Q: A tyrosine stands out at this site, beside another tyrosine in a glycine-rich loop. It belongs to the target, a bacterial DUF7448 domain-containing protein: MINSPLVGKIIIGMKIASDKMAVKFETTEGEIIARADADCCSHTWIEHIELPAMGFPAKVVNIESLGIEDVTPEDDDCGCTLAYICKITTNRGELILDYRNESNGYYGGNLVWPDDTGFYGGVSGQNISNEDWVEVNE

The starting minibinder has 64 residues: RLEEVDARREAVRQQYKPRLNAAGGDSAERDRIHAAMEADLDDIVPELKQVLRELRARRRGRNQ

A model of the two together, with the target as the first chain:
Amino acid sequence: MINSPLVGKIIIGMKIASDKMAVKFETTEGEIIARADADCCSHTWIEHIELPAMGFPAKVVNIESLGIEDVTPEDDDCGCTLAYICKITTNRGELILDYRNESNGYYGGNLVWPDDTGFYGGVSGQNISNEDWVEVNE
Amino acid sequence: RLEEVDARREAVRQQYKPRLNAAGGDSAERDRIHAAMEADLDDIVPELKQVLRELRARRRGRNQ
Repeated sequence: MINSPLVGKIIIGMKIASDKMAVKFETTEGEIIARADADCCSHTWIEHIELPAMGFPAKVVNIESLGIEDVTPEDDDCGCTLAYICKITTNRGELILDYRNESNGYYGGNLVWPDDTGFYGGVSGQNISNEDWVEVNE
Repeated sequence: RLEEVDARREAVRQQYKPRLNAAGGDSAERDRIHAAMEADLDDIVPELKQVLRELRARRRGRNQ
């Protein structure tokens, strides 16, 4: 289980930062932004978003991790690029976030969610989004 | 197996994040914290690297 204020909310739209380092969930109760956080010497971004098949509005039931894949490029065999698959279950279908972190194996990253007051605890502050919002497509 | 090793690595990283946040731009303190974190990861990262080597070798063998 992933602790997030998005659980129980009704999503009415989604945007992603053009640098892929933040995703905004527009809900009936306001905006919730998940941010890609990374340790120094590593980089985290959102590679792919799959929208719920039946569209919005969609009420979030649960958020969970589905797993991790090694997606390190063939020409970077000494590196460590991992894909993390996050599933957001809604009453309108599943919303999938595929986010990735590239590192040397010692460092890493993750998505961070705000608390109920909008505060982001536990961020490294090295992976800062431009927050130039664009619509999530396909 | 990858998930298990990554979770152990992630737990260590999360223990050190509050200290890194508190250090801010103090590079000497951040270097000390990173050194401590890397020392704790020395038991985990070699296992992570071995898991990745095995996965990549299996992919290469299947593609031949």

How do they meet?

A: All structures and outcomes here are computed, with nothing measured in an experiment. That tyrosine, target Tyr106, lies against Glu38, Leu41 and Val45 of the binder's second helix. Farther along, binder arginines face target Asp70 and Asp77. The first helix runs from target Ile68 past Tyr84 toward Asp39.

Q: What does D42K+G61R do?

A: It scores above the start and becomes the reference, the design that further mutations build on. In the second helix, Asp42 hydrogen-bonds to target Tyr106, whereas Lys42 only grazes it. Position 61 has no lasting contact either way. Added positive charge may suit this acidic target, but neither mutation can be credited alone.

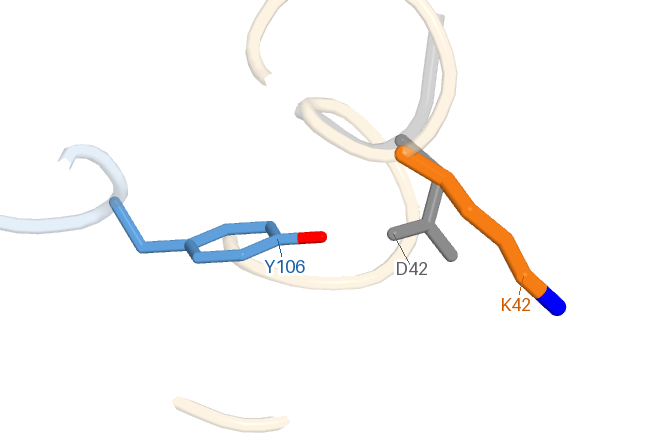
D42K is shown beside target Tyr106, with the old side chain gray, the new one orange and the target's residues blue. Here and below, any dashes link polar atoms that lie close in one sampled model; the text goes by what most predictions agree on, which may be fewer bonds.

Q: And R56E?

A: It is predicted to diminish binding sharply. Arg56, in the second helix, forms salt bridges with target Asp70 and Asp77 and hydrogen-bonds to Thr72 and nearby backbone. With glutamate, the binder cannot be placed reliably, plausibly because an acid now faces acids.

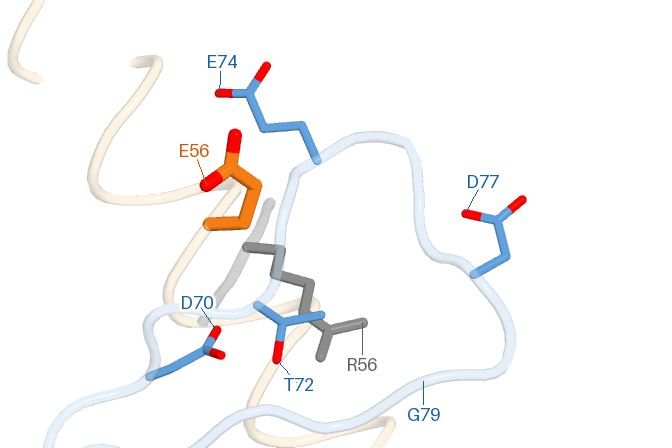
R56E is shown with target Asp70, Thr72, Glu74 and Asp77.

Q: How does K17L fare?

A: It scores below the reference. Lys17, in the first helix, rests against target Gly118, Phe119 and Tyr120, while leucine shifts to Gly122, Val123 and Ser124. Binder His34 also loses target Asp39. The lost charge or the rearrangement could be responsible.

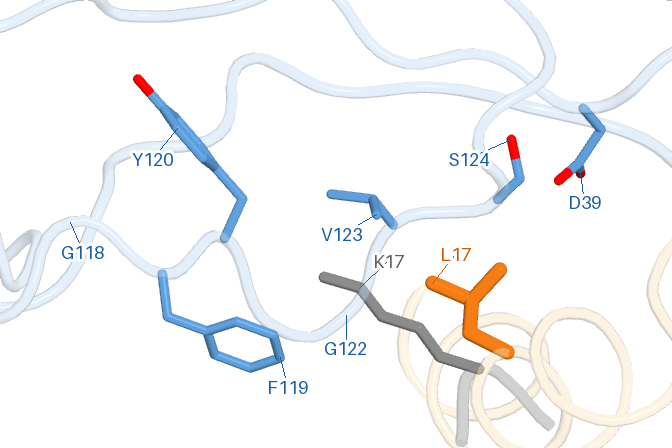
K17L appears with target residues including Phe119, Tyr120 and Val123.

Q: What about P46K+Q50R?

A: The pair is predicted to be beneficial and is carried forward. Neither second-helix position holds a contact before or after, though binder Lys17 regains a salt bridge to target Asp37. Longer-range attraction to the acidic target is a possible reason.

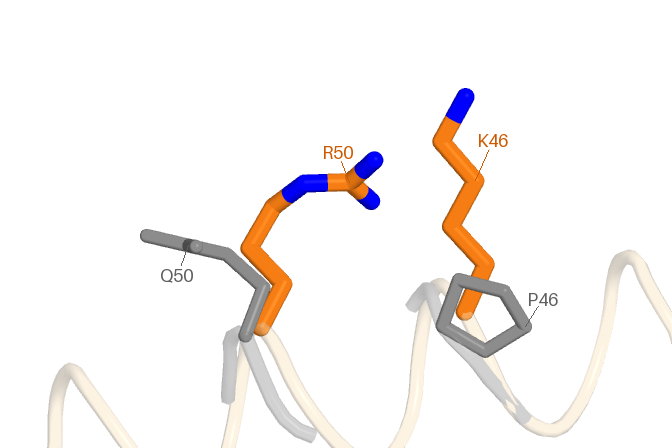
P46K+Q50R is shown, with no target residue near enough to draw.

Q: What happens with R1N?

A: It is expected to help, so Asn1 joins the reference. Neither arginine nor asparagine engages the target from the binder's N-terminal tip, and the contacts leave the gain unexplained. Since this removes a positive charge, overall charge cannot be the whole story.

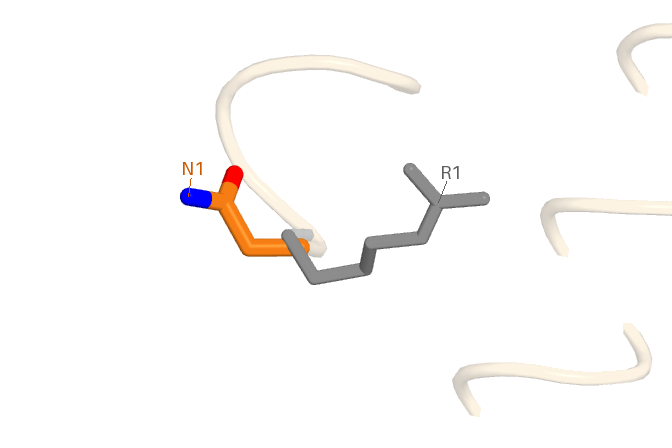
R1N is shown without target residues, none being close enough.

Q: And L2F+R59E?

A: This candidate is far inferior by the score and has no dependable binding pose. In the reference, first-helix Leu2 nestles against target Ile68, Glu69 and Leu82, and second-helix Arg59 pairs with target Asp70. A bulky ring could crowd the former site and glutamate could be repelled at the latter, but their effects are not separated.

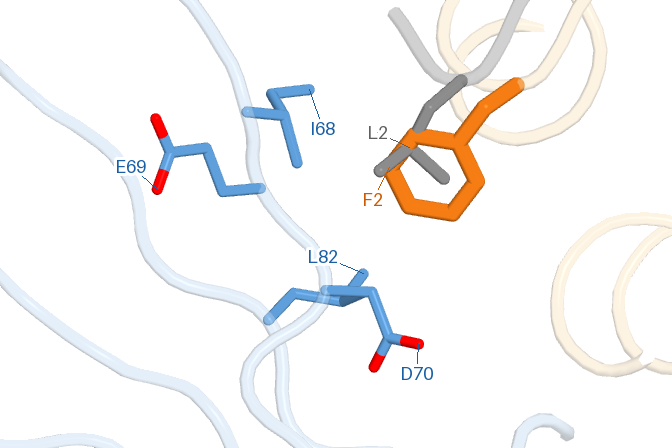
L2F is drawn with target Ile68, Glu69, Asp70 and Leu82.

Q: What comes of A7Q+L48F?

A: It is expected to hurt badly. First-helix position 7 stays free of the target. In the second helix, Leu48 touches target Gly105, and phenylalanine reaches Cys80 and Leu82 too. However, binder Arg9 loses its hydrogen bond to target Tyr84, as does binder Arg13 to the backbone of target Gly108. The extra packing may come at the expense of that polar network.

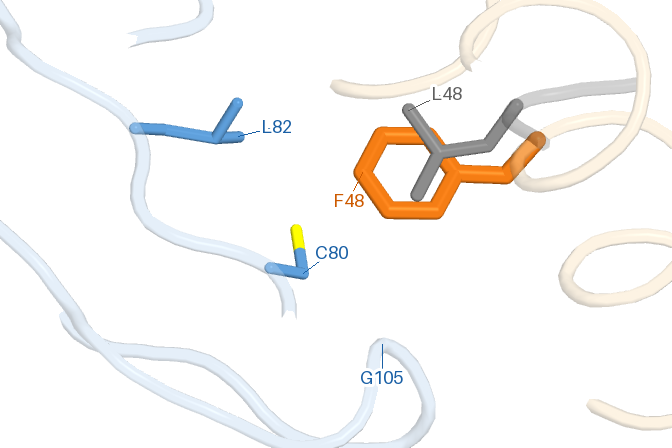
L48F appears with target Cys80, Leu82 and Gly105.

Q: How about R9L+K17S?

A: It scores far below the reference, with no trustworthy pose. Along the first helix, Arg9 hydrogen-bonds to target Tyr84 and the backbone of Gly105 and Tyr107, while Lys17 reaches target Asp37, Asn110 and Gly122. Leucine's side chain cannot donate hydrogen bonds, and serine is short and uncharged, so either could contribute.

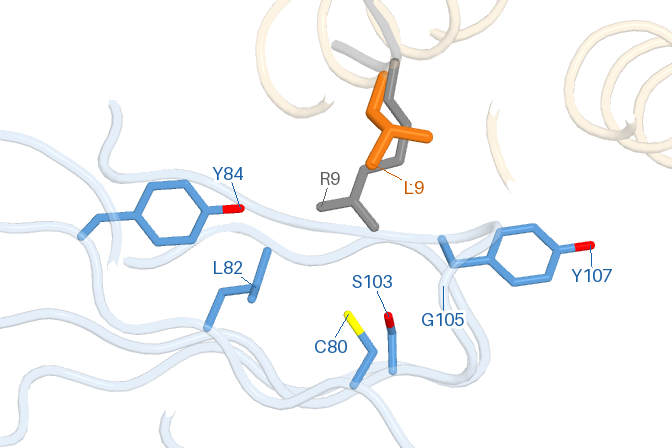
R9L, laid onto the earlier design's pose, is shown with target Tyr84, Gly105 and Tyr107.

Q: What does H34F+V45M+R56H give?

A: It is predicted to be strongly deleterious, and its placement is uncertain. These second-helix mutations replace His34 against target Tyr107, Val45 against target Gly105 and Tyr106, and Arg56 at target Asp70. Histidine is shorter than arginine and mostly neutral, making R56H a suspect, though the blame may be shared.

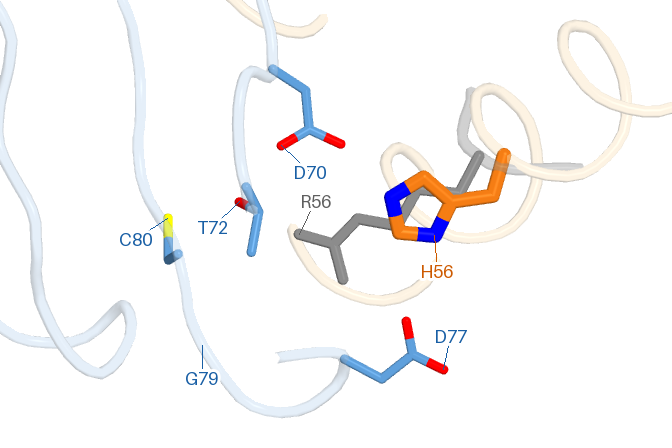
R56H is overlaid on the earlier design's pose, near target Asp70, Thr72 and Asp77.

Q: And D6N+A35R+A36E?

A: This candidate is superior by the score and becomes the reference. First-helix Asn6 keeps the aspartate's packing against target Ile68 but gives up Tyr84. Second-helix positions 35 and 36 remain without stable contacts. Meanwhile, binder Arg13 gains a hydrogen bond to the backbone of target Tyr106 and packing against Tyr107 and Tyr120. That closer fit may explain the gain, without identifying which mutation causes it.

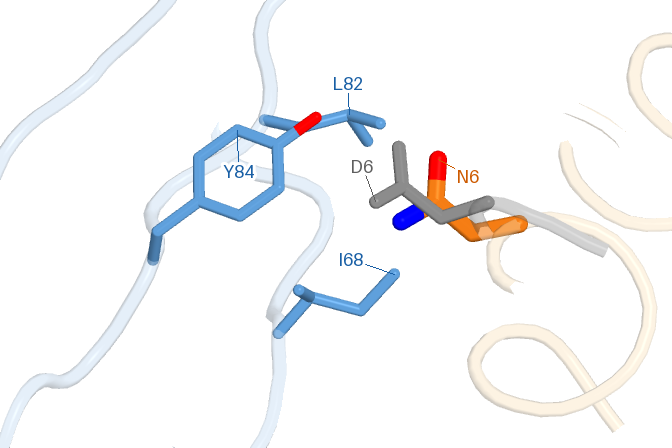
D6N is shown with target Ile68, Leu82 and Tyr84.

Q: What is the effect of R60E?

A: It is predicted to diminish binding. Arg60, late in the second helix, forms a salt bridge with target Asp77, and glutamate finds no replacement partner. This acidic loop appears to prefer a positive neighbor.

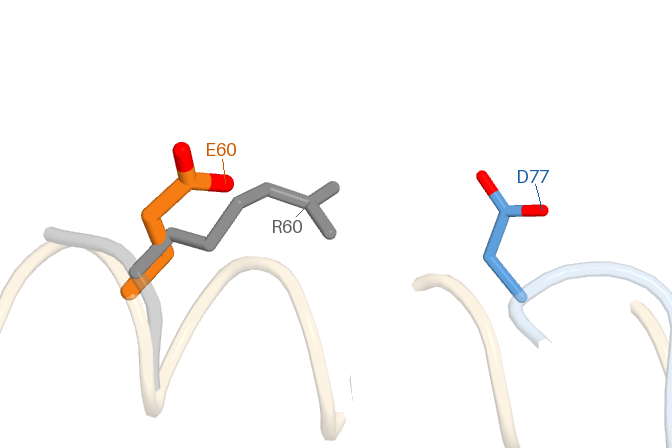
R60E is drawn with target Asp77.

Q: How does L52F compare?

A: It is inferior by the score. Second-helix Leu52 sits against target Asp70 and Cys80, and phenylalanine adds Leu82. Yet binder Arg13 and Gln14 lose their contacts with target Tyr120, suggesting that the larger ring shifts how the binder sits.

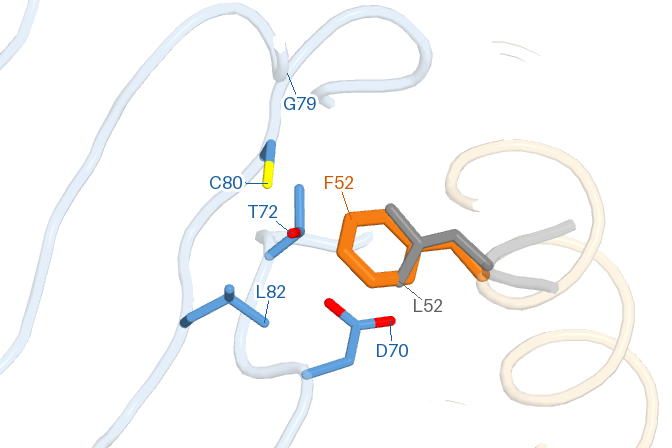
L52F appears with target Asp70, Cys80 and Leu82.

Q: What about N6Q+Q15R+K42E?

A: Together they are expected to hurt. Gln6 keeps target Ile68 and restores the hydrogen bond to Tyr84, first-helix position 15 stays unengaged, and Glu42, like lysine, only brushes target Tyr106. Binder Arg13 loses its recently gained contacts. That loss, or the acid at position 42, may outweigh the restored bond.

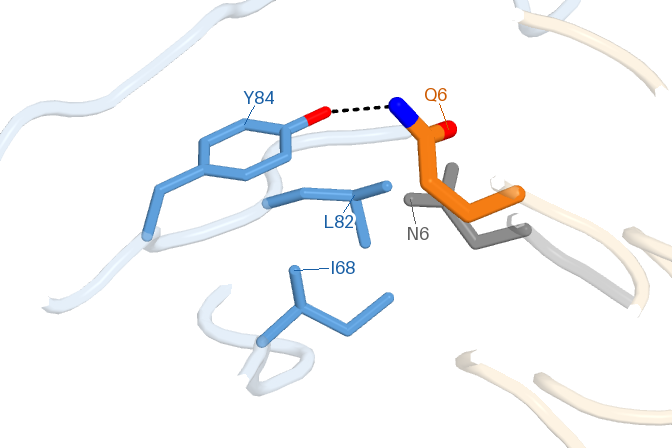
N6Q is shown beside target Ile68, Leu82 and Tyr84.

Q: And L41K+K42W+L52F?

A: This candidate scores far below the reference and yields no reliable complex. Along the second helix, it puts a charge where Leu41 lies against target Tyr106, a large ring where Lys42 skims that tyrosine, and phenylalanine by target Cys80. L52F alone costs less, so the other mutations probably add to the damage.

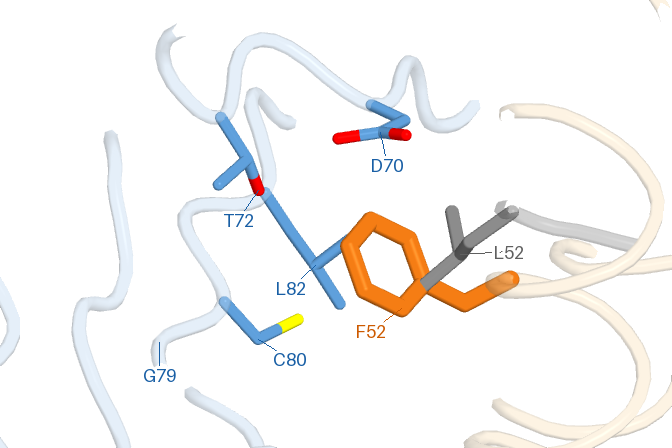
L52F is drawn among target Asp70, Thr72, Cys80 and Leu82.

Q: What does R56E do in the current reference?

A: It is again predicted to be strongly deleterious. This time a pose is available: the arginine's bonds to target Asp70, Thr72, Asp77 and Gly79 vanish, and Glu56 lies near target Glu74. That supports the inference of lost attraction compounded by repulsion.

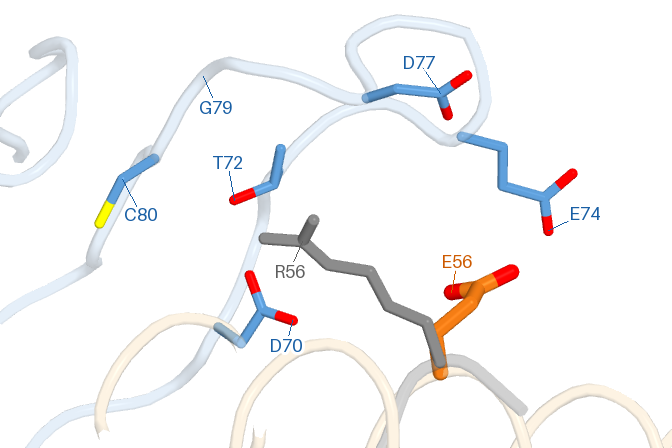
R56E appears with target Asp70, Thr72, Glu74 and Asp77.

Q: How does R9M+K17L+H34W fare?

A: It is far inferior by the score, with no convincing placement. It removes the Arg9 side chain that bonds to target Tyr84, replaces Lys17 against target Phe119 and Tyr120, and enlarges His34, which hydrogen-bonds to target Asp39. Trading these polar groups for hydrophobic bulk seems unfavorable, although the individual costs are unknown here.

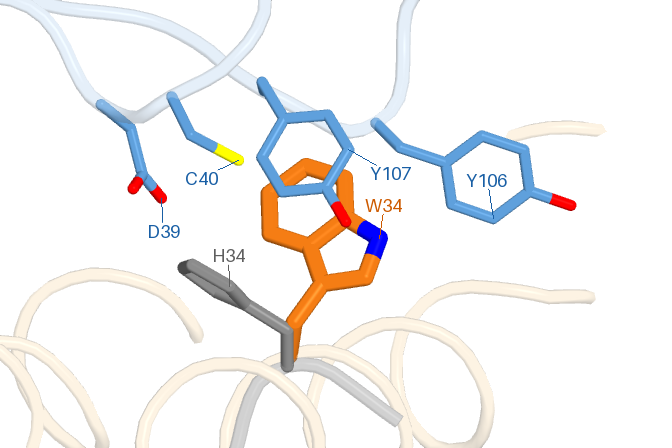
H34W, placed on the earlier design's pose, is shown with target Asp39, Cys40, Tyr106 and Tyr107.

Q: And E38V+R56K?

A: It scores below the reference. Second-helix Val38 still touches target Tyr106 but lacks the glutamate's packing and hydrogen bond with Tyr107. Binder Lys56 keeps a salt bridge to target Asp77 and meets Glu74, while losing Asp70, Thr72 and Gly79. Charge alone may not replace arginine's broad hydrogen-bonding group, but E38V could also account for the drop.

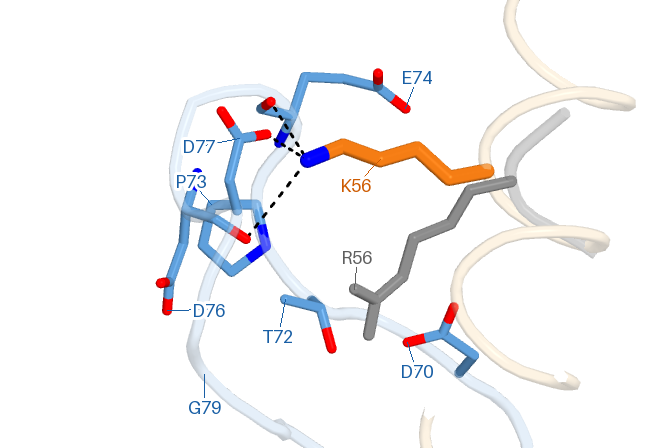
R56K is shown with target Asp70, Thr72, Glu74 and Asp77.

Q: Which design is best overall?

A: The one carrying R1N+D6N+A35R+A36E+D42K+P46K+Q50R+G61R scores far above the start and has a confidently predicted interface. Its sequence is: NLEEVNARREAVRQQYKPRLNAAGGDSAERDRIHREMEADLKDIVKELKRVLRELRARRRRRNQ

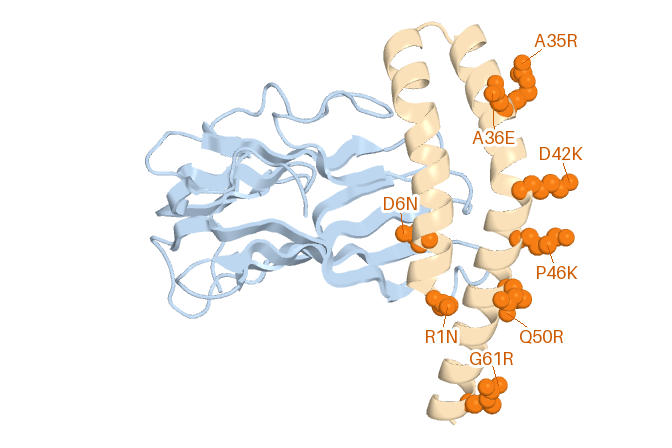
The final complex has the target in pale blue and the binder in pale orange, with side chains that differ from the start as orange spheres.

Q: What does this target want from a binder?

A: The predictions favor positive side chains facing target Asp70 and Asp77, most clearly binder Arg56, supported by Arg60. Around the target's tyrosines, they favor long hydrogen-bond donors on the first helix: Arg9, Arg13 and Lys17. Of these, only Lys17 is mutated alone, and the case for Arg13 rests on its contacts.

On the second helix, the favored design has Leu41 and Val45 as modest hydrophobic partners for target Tyr106, Glu38 bonded to target Tyr107, His34 bonded to target Asp39, and Leu52 against target Cys80. Its gains come mostly with mutations outside these central contacts.

The predictions disfavor acids at binder positions 56 and 60, leucine at 17, and aromatic bulk at 52 and possibly 48. They favor preserving the polar network across the whole interface over adding a local contact.